The target is the bacterial ferric uptake regulation protein, possibly just one domain of it.

Target sequence: MNHEQIAAKLEEKNIRPSVQRMAIYNFLAENPVHPTVDTIYTALSPQMPTLSRTTVYNTLRQFSECGLVQTITIEDGELRYDADTSNHLHFKCIKCGKIYDIFKPVELPPQFLQDGFKAEKIQTNIWGICKDCS
Starting nanobody, numbered, like the target, straight along the chain: QVQLQESGGGLVQAGGSLRLSCAASGSNIEYYDAGWYRQAPGKEREFVATILFDGGIYYADSVKGRFTISRDNAKNTVYLQMNSLKPEDTAVYYCAVDDVYGDSDDGGEDYWGQGTQVTVSS

Folding the sequences together gives this model.
């Protein structure tokens, strides 16, 4: 993405573009590998020497809270992040550890939830054996 | 510590122009990200324009082509030139700065001005 496209994504969520916020978002958008905070920090810190892991975490929390990115809780004790907020699934192979995107929406049947409950977000994670490890 | 003082607001007819100034004191803001926000009564504060420490300039879609942000580092001042004003631009305008080389970025601005009223009559 170019700088104007990155800035537009931030502006849609009322986030002021900054060098750090744009770099973090661009990394997510250009690298759909479900990175952790540490992965993003390690990739960006050589060209951004004042960037801290705390800044990366806080920025990603801001992005997640406003819906610019989503969090993926498929690994114990560690959040992963995805700039693709479309309705899709994540599959983790328990043998090789790879996390795959599955672009097939999961829909709840009508009236699946209790009366008065309203779903705002559905996140589906699958743990299993990938094709390459079968 | 940085103090910010906005000026240049006022009443203007639709189609008119205003130039806002944000004078900084306490620290040199040359290496800060600087920006303008606005808040109309009963609405959330919204991003308007920013000029980044590396020279990048970005605008909210609602003001693109009408507003121009700039800064004069010798005067430690940030400007917002507002042209072709519309009644929808009526708001309190705030200057804000964020030190990208100081404390960790927590998604907010480090320092804010007190605001200046812009009123655009139809």
């Amino acid at each position: 993405m170019n700088h104007e496209q990155i800035a537009a994504k931030l502006e849609e969520k009322n986030i002021r573009p900054s060098v750090q916020r744009m770099a973090i978002y661009n990394f997510l958008a250009e690298n759909p590998v479900h990175p952790t905070v540490d992965t993003i920090y390690t990739a960006l810190s050589p060209q951004m020497p004042t960037l801290s892991r705390t800044t990366v975490y806080n920025t990603l929390r801001q992005f997640s809270e406003c819906g610019l990115v989503q969090t993926i809780t498929i690994e114990d004790g560690e959040l992963r992040y995805d700039a693709d907020t479309s309705n899709h699934l994540h599959f983790k192979c328990i043998k090789c550890g790879k996390i795959y995107d599955i672009f097939k929406p999961v829909e709840l049947p009508p009236q699946f939830l209790q009366d008065g409950f309203k779903a705002e977000k559905i996140q589906t994670n699958i743990w299993g054996i990938c094709k390459d490890c079968s | 510590q940085v103090q910010l003082q906005e000026s240049g607001g006022g009443l203007v007819q639709a189609g008119g122009s205003l130039r806002l100034s944000c004078a900084a004191s306490g620290s040199n803001i040359e290496y800060y990200d600087a920006g303008w926000y606005r808040q109309a009564p009963g609405k959330e504060r919204e991003f308007v324009a920013t000029i980044l420490f590396d020279g990048g300039i970005y605008y909210a879609d609602s003001v693109k082509g009408r507003f121009t942000i700039s800064r004069d580092n010798a005067k430690n001042t940030v400007y917002l030139q507002m042209n072709s004003l519309k009644p929808e631009d009526t708001a309190v305008y705030y200057c804000a700065v964020d030190d990208v080389y100081g404390d960790s970025d927590d998604g907010g601005e480090d320092y804010w001005g007190q605001g200046t009223q812009v009123t655009v009559s139809s």

What each mutation does to binding is a computed judgement, taken from how a structure prediction model rates the interface; the structures are modelled too, and nothing here has been measured.

Under V100P, predicted affinity for the target holds about steady, so the starting design remains the incumbent. Val100 sits in CDR3, where its backbone hydrogen-bonds to the target's Thr50. In the mutant, the backbone of Pro100 bonds to the target's Gln20 instead. Elsewhere in CDR3, Asp103, Ser104 and Gly107 gain hydrogen bonds to the target's Thr55 and Arg21, while Asp98 loses its salt bridge with Arg16. These gains and losses may roughly cancel.

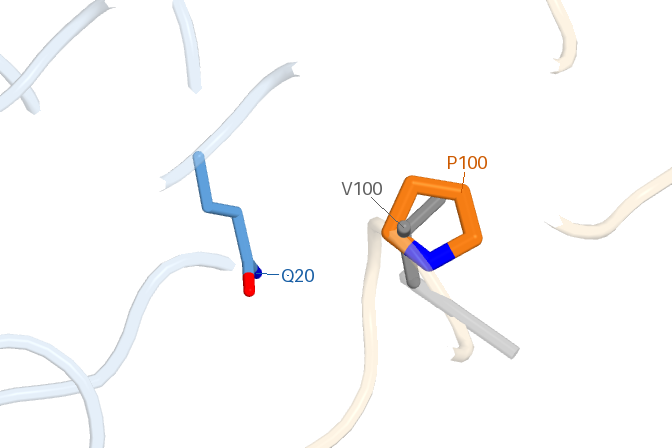
Close-up of V100P with the target's Gln20; the old side chain is gray, the new one orange and the target residue blue. These views use one predicted model apiece and draw its polar contacts as dashes; a bond that most other predictions lack is treated as absent in the text.

Provided T50W is present, the binder's hold on the target is predicted to loosen greatly, and the incumbent stays. The binder's Thr50, in CDR2, hydrogen-bonds to the target's Arg16 and rests against Arg16 and Pro17. The model finds no trustworthy placement for the mutant, so Trp50 has no contacts to read. Tryptophan is much larger than threonine and probably does not fit in this close contact.

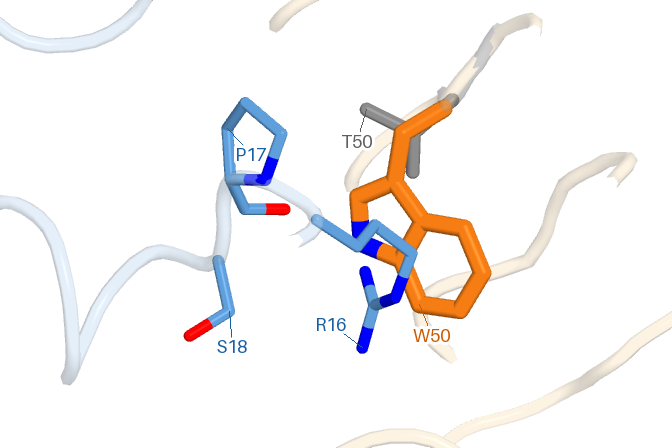
Close-up of T50W, laid onto the earlier design's pose, with the target's Arg16, Pro17 and Ser18.

Set against the incumbent, the G108D mutant is predicted to be worse, and it is not kept. Gly108 is a CDR3 residue whose backbone hydrogen-bonds to the target's Arg21. An aspartate might be expected to suit an arginine, yet the mutant's pose is too uncertain to show any such pairing. A likely reason is size: glycine has no side chain, and aspartate needs room for one.

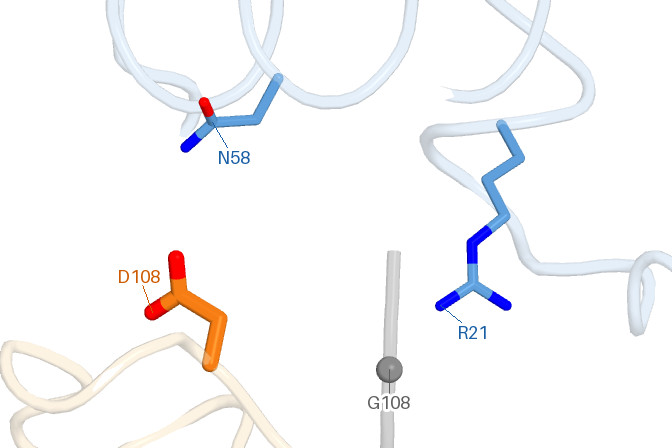
Close-up of G108D, laid onto the earlier design's pose, with the target's Arg21 and Asn58.

Under E109D, affinity for the target is predicted to go up, and this mutant becomes the incumbent. Glu109, in CDR3, lies against the target's Arg16 and forms a salt bridge with it. Asp109 gives that up and only grazes Arg21 and Asn58. The gains lie elsewhere: the binder's Asp33 now rests on Val19, and the side chains of Tyr37 and Thr50 hydrogen-bond to the backbone of Arg16 and Pro17. Asp61 also moves out of its unfavorable closeness to the target's Glu11, while Ala60 loses its contact there. The shorter acid may let the rest of the interface settle closer.

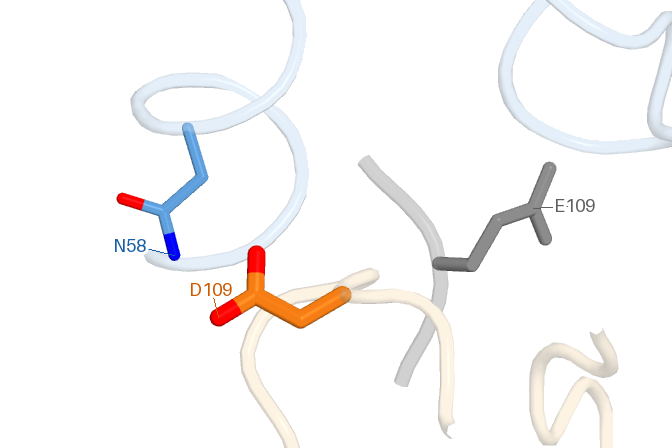
Close-up of E109D, with the old binder laid onto the new pose and the target's Asn58 drawn.

Provided G35K/V97E is present, the binder's hold is predicted to loosen greatly, and the E109D design stays. Gly35 in CDR1 and Val97 in CDR3 both lie at the edge of the target's Arg16, touching it only lightly. No reliable pose emerges for the mutant. Both mutations put a long, charged side chain where a smaller one sat, so crowding is plausible, though the pair cannot show which one does the harm.

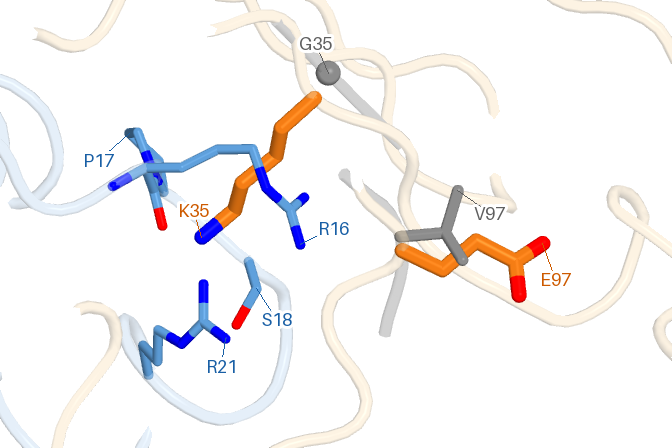
Close-up of G35K/V97E, laid onto the earlier design's pose, with the target's Arg16, Pro17, Ser18 and Arg21.

For D33W/G108R measured up against the incumbent, the prediction is far worse, and the mutant is dropped. Asp33, in CDR1, sits against the target's Ser18 and Val19, and its side chain hydrogen-bonds to the backbone of Val19. Gly108 now offers backbone hydrogen bonds to both Arg21 and Thr55. The model cannot settle either replacement. Tryptophan removes an acid from a basic neighborhood, and arginine brings positive charge towards Arg21; either could hurt, and the two are not separated.

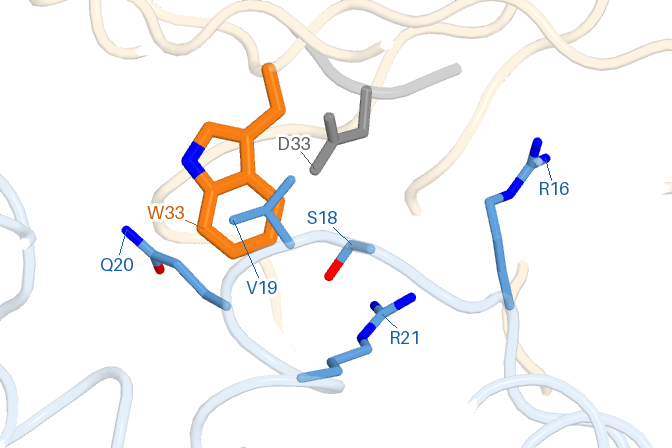
Close-up of D33W with the target's Arg16, Ser18, Val19, Gln20 and Arg21.

Under Y58S, affinity for the target is predicted to drop sharply, and the incumbent is unchanged. Tyr58, in CDR2, lays its aromatic ring over the target's Ala7, Pro17 and Met22. With serine there, the model no longer gives a dependable pose. Serine is small and polar, so it probably leaves this greasy patch uncovered.

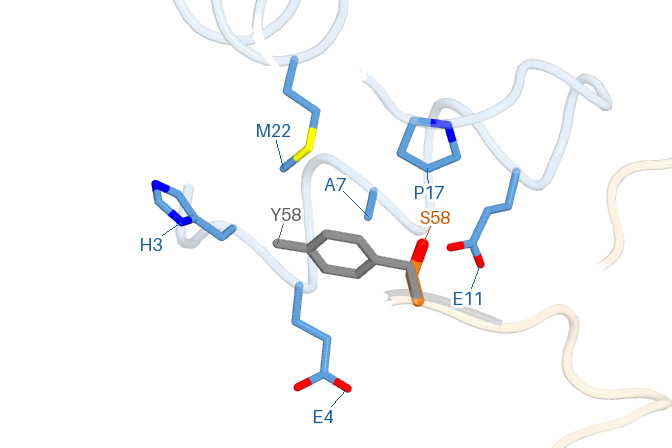
Close-up of Y58S, laid onto the earlier design's pose, with the target's His3, Glu4, Ala7, Glu11, Pro17 and Met22.

Provided L52I/D109S is present, the binder's hold is again predicted to loosen greatly, so the mutant goes no further. In CDR2, Ile52 keeps the contacts Leu52 had with the target's Ser18 and Val19. In CDR3, Ser109 still brushes Arg21 but no longer reaches Asn58. Contacts this similar do not account for so large a fall. Losing the negative charge near Arg21 may contribute, but the pair leaves that open.

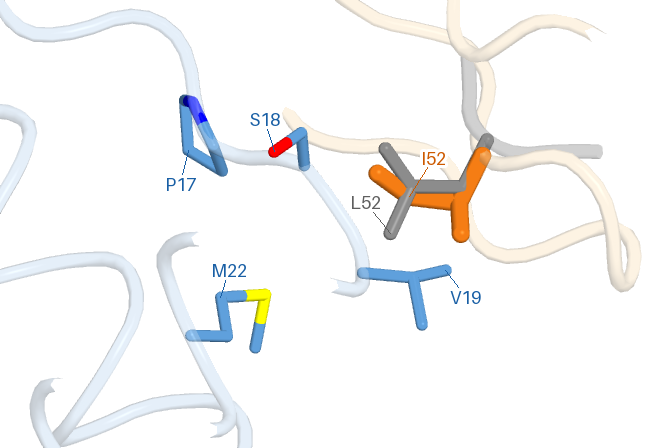
Close-up of L52I with the target's Pro17, Ser18, Val19 and Met22.

Compared with the incumbent, the F53W/D98E mutant is predicted to be far worse, and it is set aside. Phe53, in CDR2, rests on the target's Val19, and Asp98, in CDR3, forms a salt bridge with Arg16. Both mutations keep the chemical character, one aromatic for another and one acid for another, but each side chain is larger. The mutant has no dependable pose, which hints that size matters at one or both positions.

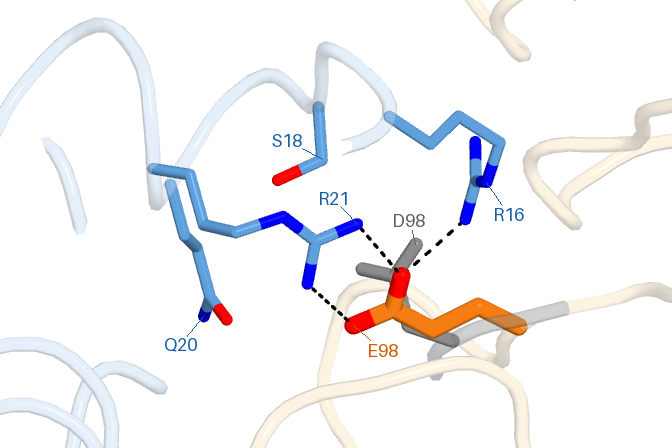
Close-up of D98E with the target's Arg16, Ser18, Gln20 and Arg21.

Under V100P/G108D, affinity is predicted to fall steeply, and the incumbent holds its place. Val100 and Gly108 both reach the target through their backbones, Val100 to Thr50 and Gly108 to Arg21 and Thr55. Neither contact can be traced in the mutant, whose pose is unreliable. In the starting design, V100P alone was about neutral and G108D alone was harmful, so the aspartate is the likelier culprit, though the background has since changed.

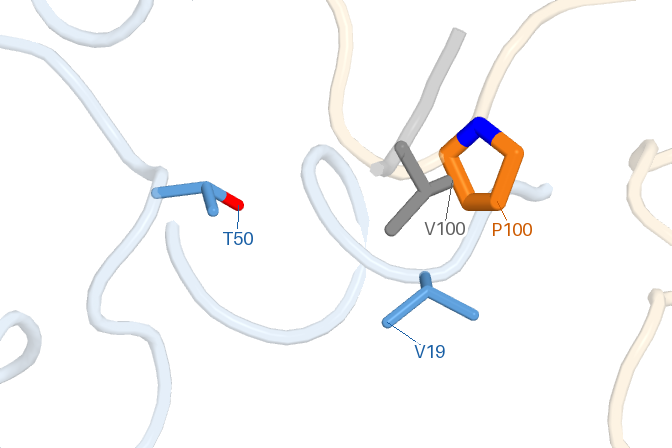
Close-up of V100P with the target's Val19 and Thr50.

Provided D105P/G108D is present, the hold on the target is predicted to weaken greatly, and the mutant is rejected. Asp105, in CDR3, hydrogen-bonds to the target's Ser52, and Gly108 keeps its backbone bonds to Arg21 and Thr55. Proline has no polar side-chain group to replace the aspartate's, which may cost the Ser52 contact. The aspartate at 108 may add to the damage; the model gives no firm pose from which to tell.

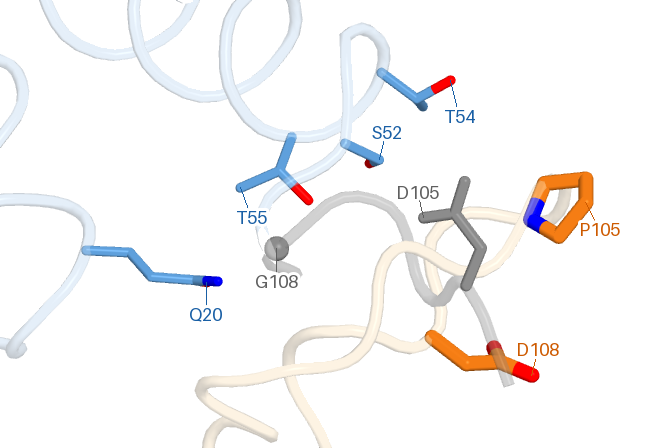
Close-up of D105P/G108D, laid onto the earlier design's pose, with the target's Gln20, Ser52, Thr54 and Thr55.

Y59R/V100T, judged beside the incumbent, is predicted to be about equivalent, so the incumbent is retained. Tyr59, in CDR2, only skims the target's Glu11, and Arg59 does no more, despite its opposite charge. In CDR3, Thr100 keeps the backbone hydrogen bond to the target's Thr50 and also leans on Gln20. With the main contacts preserved, a near-neutral result is unsurprising.

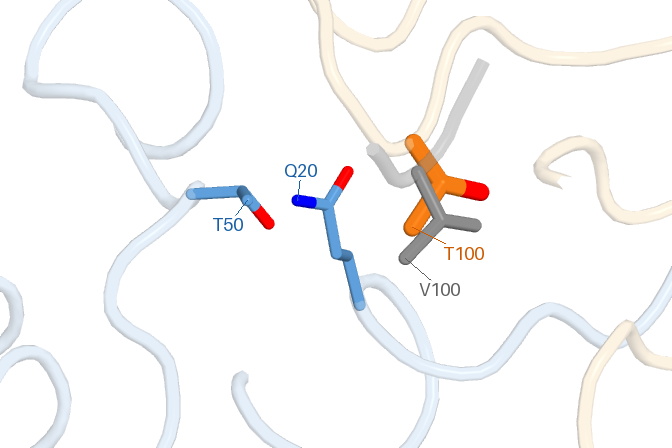
Close-up of V100T with the target's Gln20 and Thr50.

Under F53M/A96W, predicted affinity goes down by a large margin, and nothing is carried forward. Phe53 covers the target's Val19 from CDR2, while Ala96, at the start of CDR3, just meets Arg16. The mutant cannot be placed with confidence. Methionine is still hydrophobic but lacks the aromatic ring, and tryptophan is far bulkier than alanine. Either change could be to blame.

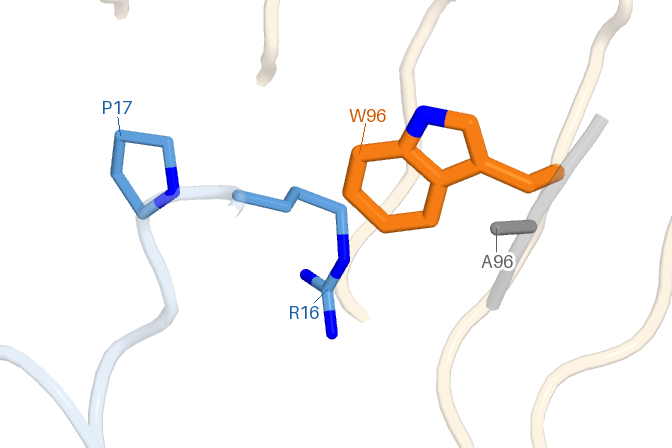
Close-up of A96W with the target's Arg16 and Pro17.

Provided D109Y is present, the binder's hold on the target is predicted to loosen greatly, and the incumbent stands. Asp109 has only light contact with the target's Arg21 and Asn58, yet replacing it leaves the model without a credible pose. Tyrosine is larger and lacks the acid's negative charge, a poor exchange beside an arginine.

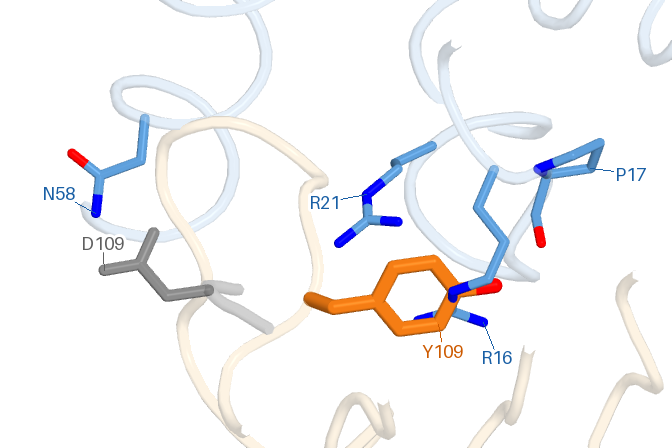
Close-up of D109Y, laid onto the earlier design's pose, with the target's Arg16, Pro17, Arg21 and Asn58.

Next to the incumbent, the D105Y mutant is predicted to be far worse, and it is discarded. Asp105 is the CDR3 residue that hydrogen-bonds to the target's Ser52. Tyrosine does carry a polar hydroxyl, but no dependable pose shows it taking over that bond. Its bulk and the loss of the acid are the probable problems.

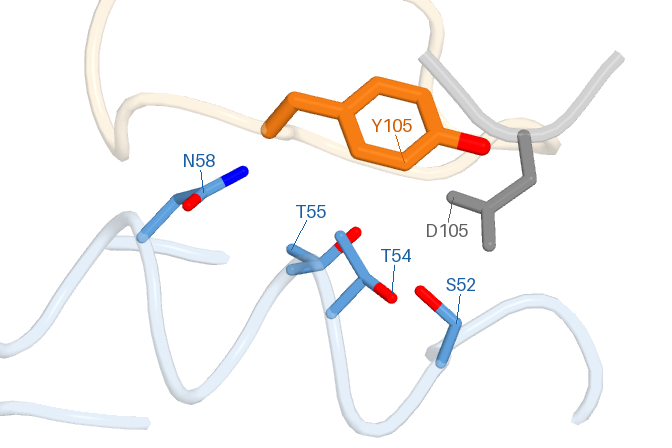
Close-up of D105Y, laid onto the earlier design's pose, with the target's Ser52, Thr54, Thr55 and Asn58.

Under Y31G/Y101T, affinity for the target is predicted to go up, and this mutant becomes the new incumbent. Tyr31, in CDR1, has no steady contact with the target, and neither does Gly31. Tyr101, in CDR3, lies against the target's Thr50, whereas Thr101 only grazes it. The direct contacts therefore do not explain the gain. Less bulk may let the loops sit more comfortably, but the two mutations are not tested apart.

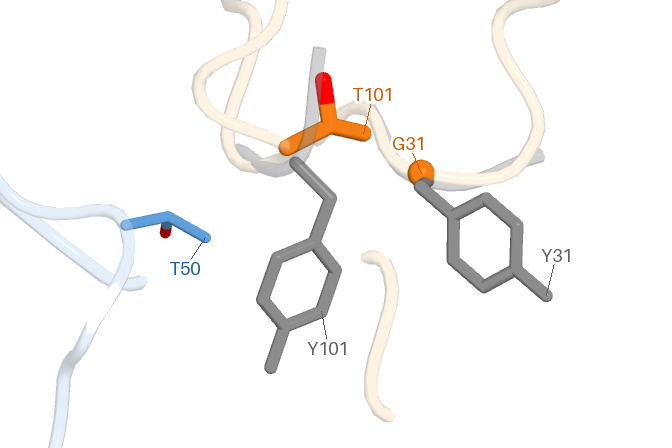
Close-up of Y31G/Y101T with the target's Thr50.

Provided D33N is present, the binder's hold is predicted to loosen greatly, so the incumbent is kept. Asp33 touches the target's Ser18 and Val19 and hydrogen-bonds through its side chain to the backbone of Val19. Asparagine is almost the same size and still polar, but the model loses its grip on the pose. The plainest difference is charge, which suggests that the acid itself matters near the target's basic Arg16.

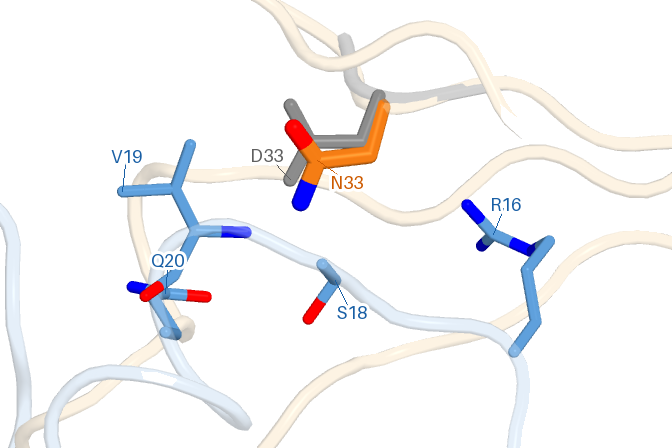
Close-up of D33N, laid onto the earlier design's pose, with the target's Arg16, Ser18, Val19 and Gln20.

The best design overall is therefore the starting nanobody with Y31G, Y101T and E109D. It is predicted to bind far better than the start, although the model is only moderately confident in its interface.

Final sequence: QVQLQESGGGLVQAGGSLRLSCAASGSNIEGYDAGWYRQAPGKEREFVATILFDGGIYYADSVKGRFTISRDNAKNTVYLQMNSLKPEDTAVYYCAVDDVTGDSDDGGDDYWGQGTQVTVSS

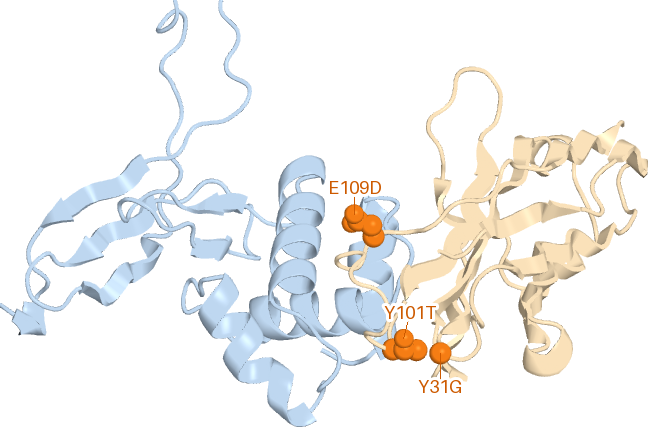
The whole final complex, target pale blue and binder pale orange, with the side chains that differ from the start as orange spheres.

The predictions favor a binder that meets this target's two arginines, Arg16 and Arg21, with acids of the right length. Asp33 needs its charge, since asparagine fails there. At 109, aspartate is preferred to glutamate, and tyrosine does badly. Asp105 should also stay, as tyrosine fails there too. Asp98 forms a salt bridge with Arg16, but its one replacement, glutamate, was tested only alongside F53W. Asp110 pairs with both arginines in the final model and was never varied.

Beside the arginines lies a hydrophobic stretch, Ala7, Pro17, Val19 and Met22, which calls for greasy and aromatic side chains from CDR2. Tyr58 is the clearest case, because serine fails. Leu52 and Phe53 appear to do similar work, though their mutations always came with others. The binder's Thr50 fits closely against Arg16 and Pro17, and tryptophan is not tolerated there.

Gly108 is best left as glycine: aspartate hurts on its own, and every pair that alters this position fares badly. Position 100 is more forgiving, since its contact runs through the backbone. Positions 31 and 101 seem to benefit from smaller residues, but only as a pair. What to avoid is bulk in the close-fitting loops, loss of the acids facing the arginines, and small polar residues over the hydrophobic stretch.